# Substitutions in a minibinder against a Caulobacteraceae retroviral-like aspartic protease family protein

Target, a retroviral-like aspartic protease family protein from Caulobacteraceae: MPHKKLRALIDTGAGGECIDDELARKLGLPITDEGEISGVGGKHRAYIYTARLWVPDLGRLLFQPFTGVKLLEAESWHSIILGRSFLRQHRLTYDGKTGEVQID

Starting minibinder: RRLIARNGRVVQLYLILWPEGYADRIQELQRRVREQGSPEAAAELERLFREWDEEVAAGPDWDDPYAQ

All structures were computer models, and effects on binding were predicted from those models rather than measured.

## Variant 1

R2->W with L15->Q lowered predicted affinity relative to the starting design, which remained the reference. Binder R2 had contacted target D57, Q102 and D104, and binder strand residue L15 had packed against target L6, L29 and L53. The variant could not be placed confidently; a polar amide may have suited that leucine cluster poorly.

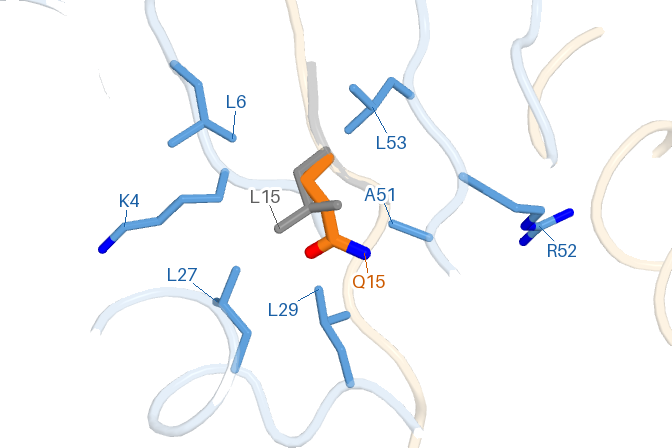
L15->Q near target L6, L29 and L53, with the old side chain gray, the new one orange and target residues blue. In every panel, a dashed line is a polar contact in that particular model; some don't hold up in repeat predictions, and the text doesn't count them.

## Variant 2

R6->D with I16->V left predicted affinity essentially unchanged, and neither was kept. Binder loop position 6 lost its salt bridge to target E100. On the binder strand, the smaller V16 preserved packing on target M1 and R52 and the backbone hydrogen bond to the latter.

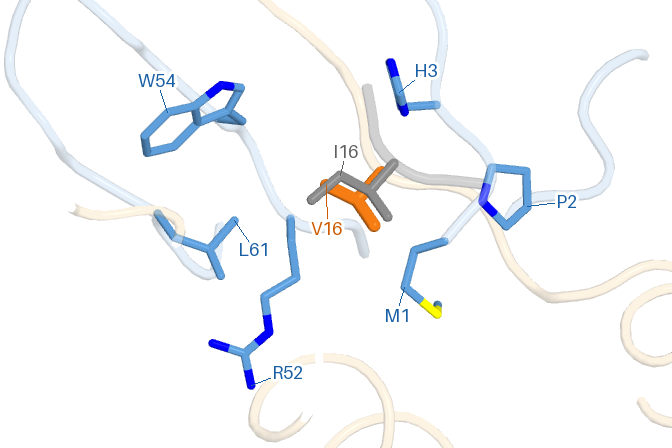
I16->V with target M1, R52 and W54.

## Variant 3

The calculation disfavored R2->S with D53->W, so both were discarded. Serine shortened a binder side chain that had lain against target Q102 and D104, while tryptophan removed a helix salt bridge to target R52. Without a reliable pose, the cause remained unresolved.

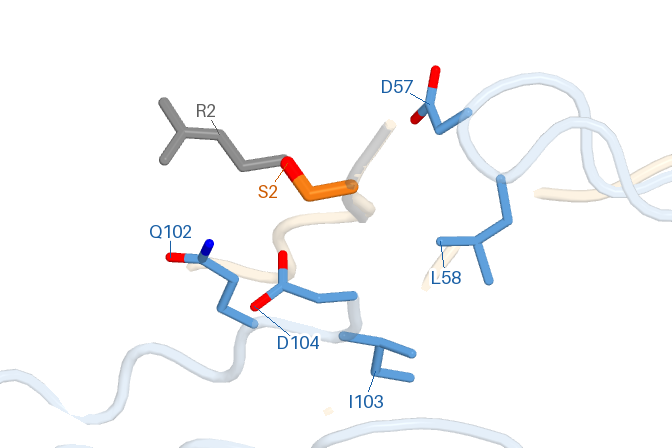
R2->S with target D57, Q102 and D104.

## Variant 4

F49->G with Q68->T made little difference to predicted affinity, and the reference stood. Binder helix residue F49 had packed on target F63, which glycine only grazed, suggesting that this ring was dispensable. The binder's terminal position 68 made no consistent contact in either form.

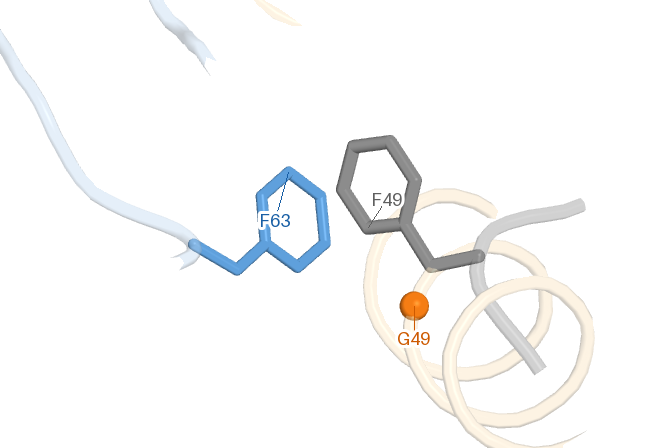
F49->G with target F63.

## Variant 5

A5->Y with W18->V was expected to reduce affinity and was dropped. Binder A5 had paired through its backbone with target V101, and binder loop residue W18 had rested on target P30 and F63. The binding mode became uncertain. Tyrosine may have crowded the strand pairing, or valine may have been too small to span the two target rings.

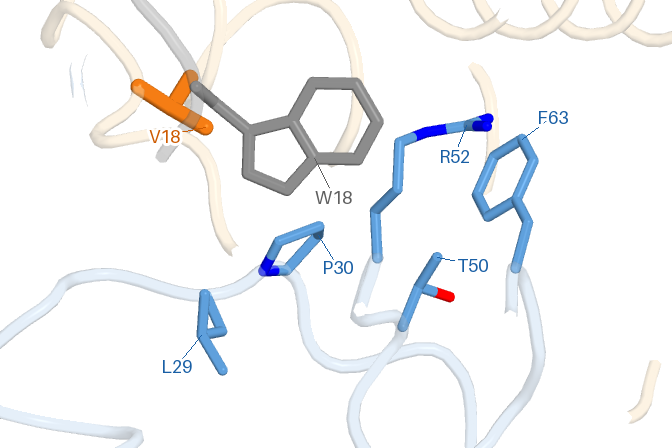
W18->V near target P30 and F63, with the variant overlaid on the earlier pose.

## Variant 6

With L13->R and Y14->L, predicted affinity decreased, and the reference was retained. On the binder's second strand, L13 had packed against target A8, L53 and V55, and Y14 against target H3, K5, W54 and P56. No dependable complex emerged, plausibly because a charge entered a nonpolar site or a broad aromatic contact was removed.

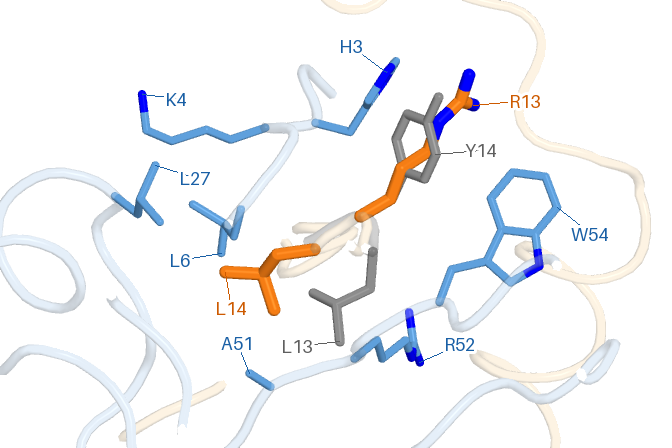
L13->R and Y14->L with target H3, L6 and W54.

## Variant 7

R6->Y with G8->V was disfavored by the calculation and set aside. The model gave no trustworthy placement. Because variant 2 had tolerated losing the salt bridge to target E100, likelier explanations were tyrosine's bulk or valine straining the binder loop at G8, which had only brushed target L9.

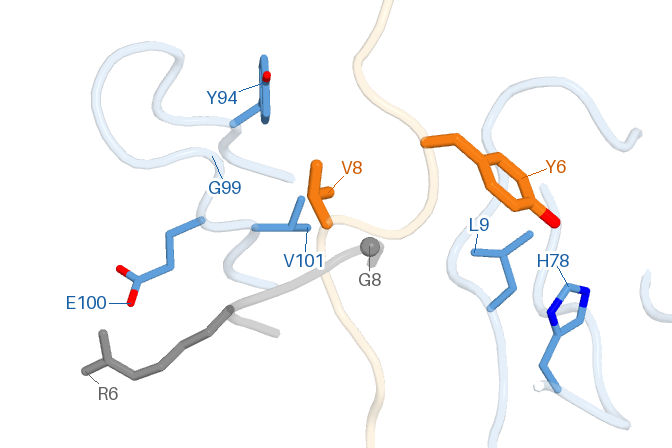
R6->Y and G8->V near target L9 and E100, with the variant overlaid on the earlier pose.

## Variant 8

Predicted affinity was lower for L3->I with Y14->N, and neither was adopted. Binder strand residue L3 had packed on target D57, L58 and I103. Isoleucine changed its branching, while asparagine removed the binder ring lying against target W54 and P56. Either could have contributed to the poorly defined pose.

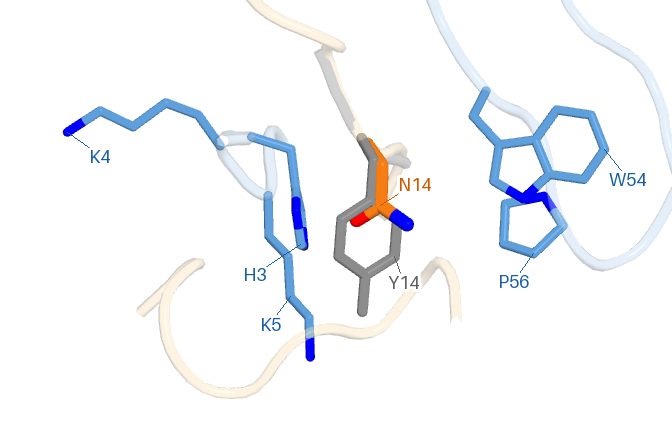
Y14->N with target H3, K5, W54 and P56.

## Variant 9

R6->E with R34->Y was about neutral in the calculation and was not kept. The salt bridge to target E100 disappeared again. Binder helix position 34 exchanged a hydrogen bond to the target T32 backbone for bonds to the backbones of target I31 and D33, plus packing on I31, without net predicted benefit.

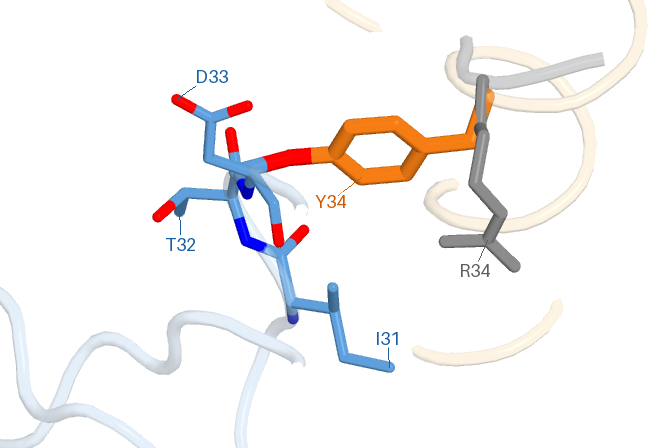
R34->Y with target I31, T32 and D33, with the old binder overlaid on the new pose.

## Variant 10

Y14->N with Y66->F decreased predicted affinity and was rejected. No convincing pose was obtained. Binder Y66 had scarcely reached target K5 and lost only a hydroxyl, so removal of the binder Y14 ring, shared with variant 8, was the more probable cause.

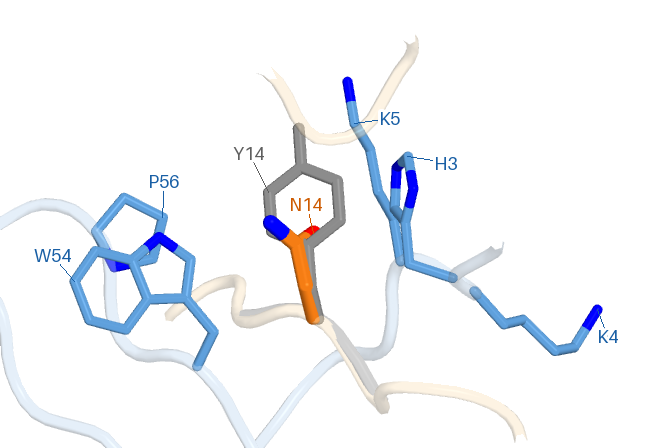
Y14->N beside target H3, K5, W54 and P56.

## Variant 11

L13->R with D63->E was expected to reduce affinity, so the reference stayed. The complex again lacked a secure arrangement. The binder loop substitution was conservative and only marginally near target W54, which pointed to arginine being unsuited to the nonpolar site at target A8, L53 and V55.

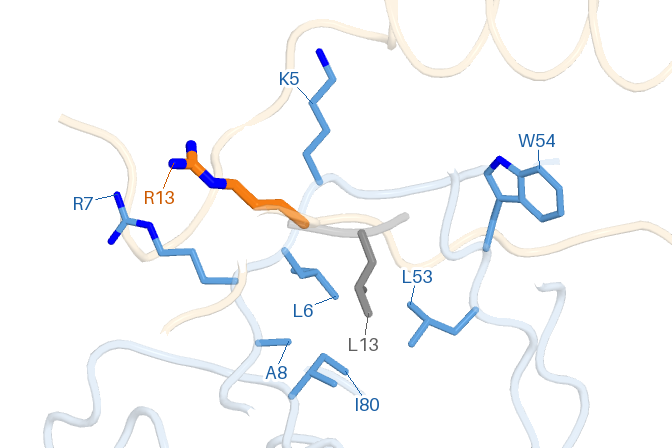
L13->R with target L6, A8 and L53.

## Variant 12

For R6->N with D61->H, predicted affinity was about the same, and neither was carried forward. Binder N6 only skimmed target E100, and binder H61 gained a faint contact with target W54. The salt bridge at binder position 6 again appeared expendable.

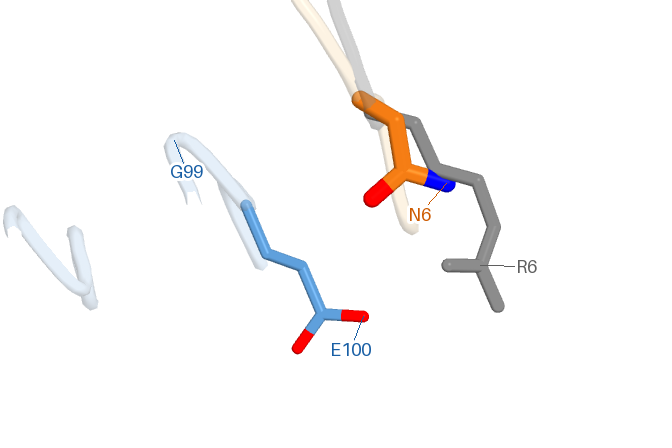
R6->N with target G99 and E100.

## Variant 13

L3->E with V56->Y gave lower predicted affinity and was discarded. Glutamate put a negative charge in a binder position facing nonpolar L58 and I103 and acidic D57 of the target. Tyrosine enlarged a binder helix residue that had packed on target M1. The uncertain pose did not distinguish these possible causes.

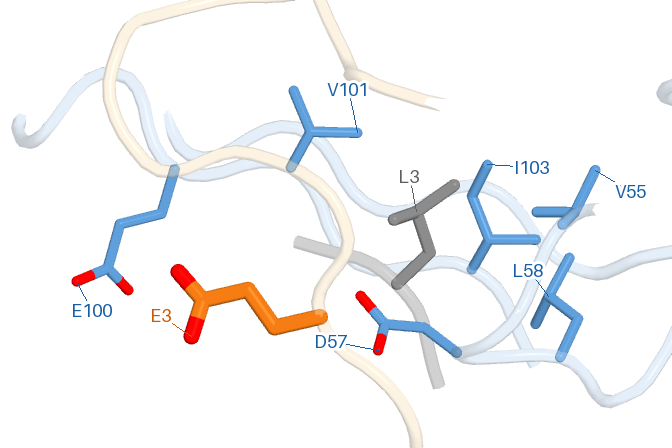
L3->E with target D57, L58 and I103.

## Variant 14

R34->T with Q68->Y had no appreciable effect on predicted affinity, leaving the reference in place. Binder T34 lost the hydrogen bond to the target T32 backbone, which thus seemed to matter little. Binder Y68 found no stable partner.

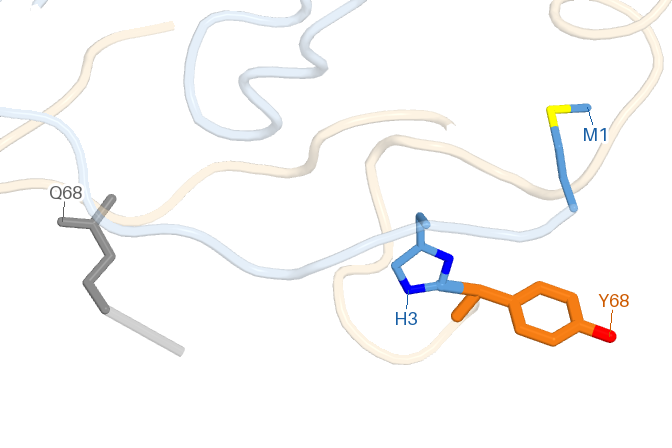
Q68->Y with target M1 and H3, with the old binder overlaid on the new pose.

## Variant 15

Q30->F with D53->Q increased predicted affinity, and this variant became the reference. On the binder's first helix, F30 kept the contact with target T32 and also reached target T50. On the second, Q53 traded the salt bridge to target R52 for packing on target L61, while binder L17 and W18 gained contacts with target R52. Broader packing may have outweighed the lost charge pair, although neither substitution was tested alone.

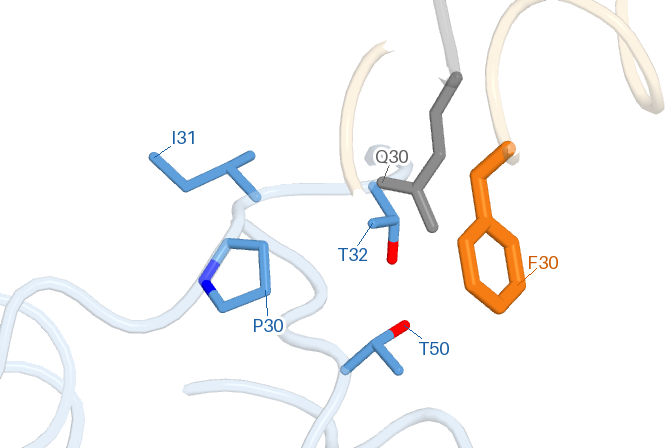
Q30->F with target P30, T32 and T50.

## Variant 16

L17->V with I26->Y was strongly disfavored by the calculation and was not retained. Binder loop residue L17 had packed on target P2, H3, K4 and L27, and binder helix residue I26 on target P30 and T50. The variant had no well-supported pose. Valine may have fallen short, or tyrosine may have crowded the helix against the target.

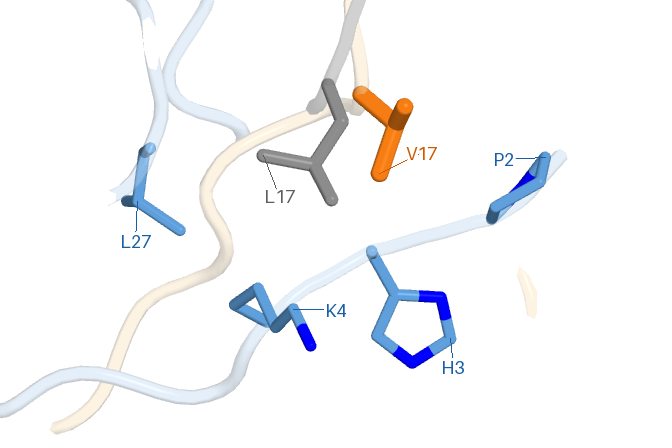
L17->V with target P2, H3, K4 and L27.

## Variant 17

With W18->F and Q27->R, predicted affinity was much higher, making this the new reference. Binder F18 kept tryptophan's contacts with target P30, R52 and F63 and added target L29, T50 and A51. Binder R27 lost glutamine's hydrogen bond to the target I31 backbone and made only glancing contacts, while binder I26 reached target F63. A better fit of the smaller ring was a plausible explanation, but the two effects were not separated.

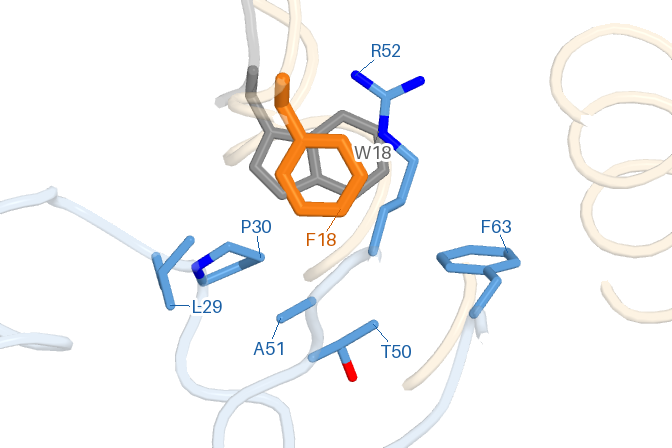
W18->F with target L29, P30, T50, A51, R52 and F63.

## Variant 18

F49->R with V56->I was expected to enhance affinity, and both entered the reference. On the binder's second helix, R49 still packed on target F63 but no longer on L61. Binder I56 contacted target M1, W54 and L61, as valine had, and binder F30 gained target P65. Isoleucine may have filled its site more fully, though the contacts did not clearly explain the gain.

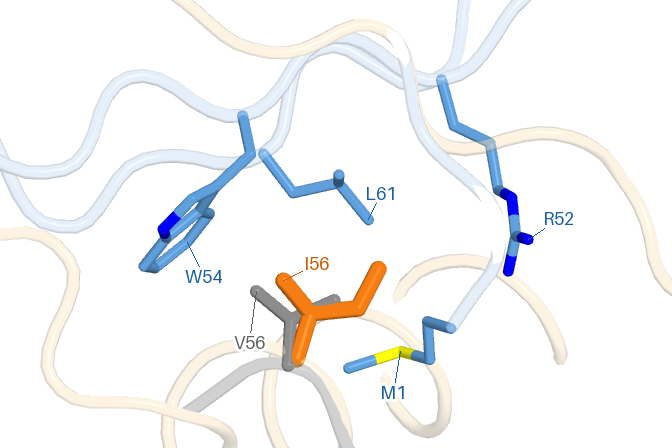
V56->I with target M1, W54 and L61.

## Variant 19

I16->S with F18->A sharply decreased predicted affinity, and both were rejected. Binder I16 had packed on target M1, R52 and W54, and binder F18 had covered the patch around target P30 and F63. Truncating both probably removed too much nonpolar surface, and the binder could no longer be positioned with confidence.

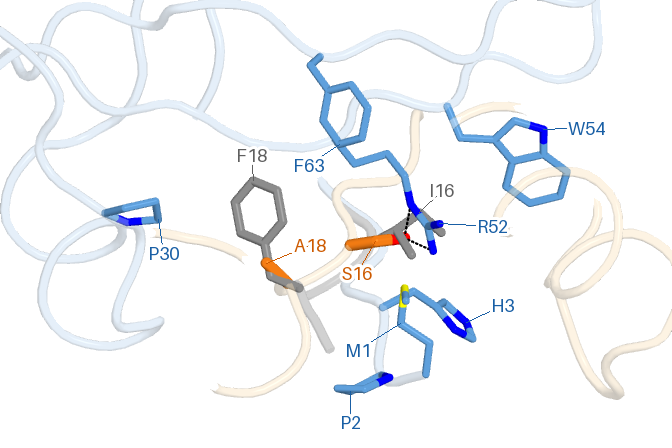
I16->S and F18->A with target M1, P30, R52, W54 and F63.

## Final design and target preferences

Variant 18 was the best overall, carrying W18->F, Q27->R, Q30->F, F49->R, D53->Q and V56->I. Its interface was confidently modelled, and its predicted affinity was much higher than that of the starting design.

Final sequence: RRLIARNGRVVQLYLILFPEGYADRIRELFRRVREQGSPEAAAELERLRREWQEEIAAGPDWDDPYAQ

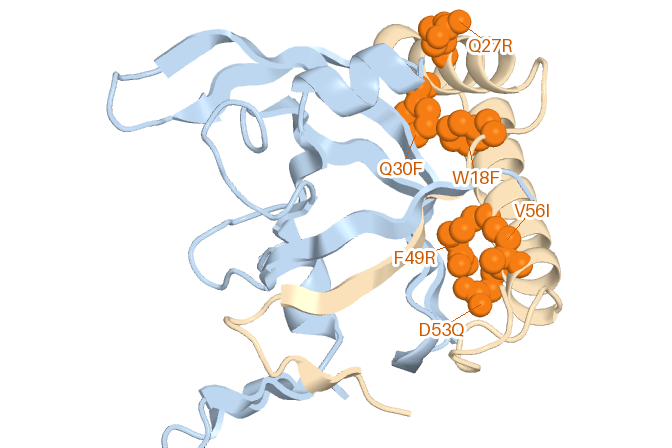
The final complex, with the target pale blue, the binder pale orange and side chains that differ from the start shown as orange spheres.

Because substitutions came in pairs, preferences at single positions were inferences. The predictions favored keeping the binder strands that paired with the target backbone, with leucine at binder positions 3, 13 and 15 facing nonpolar sites and an aromatic ring at 14 against target W54 and P56. They also favored a branched nonpolar residue at binder position 16, leucine at 17 and isoleucine at 26. The largest predicted gain included phenylalanine at binder position 18, against target P30 and F63. Other favored pairs included binder F30 against target T32 and T50, Q53 beside target L61, and I56 against target M1, W54 and L61.

Binder positions 6, 34, 49 and 68 tolerated varied side chains, and the starting salt bridges appeared dispensable. The predictions argued against polar or charged residues at binder positions 3 and 13 to 16, small side chains at 18 and, less certainly, replacing R2 or adding bulky aromatics at 5, 26, 53 and 56.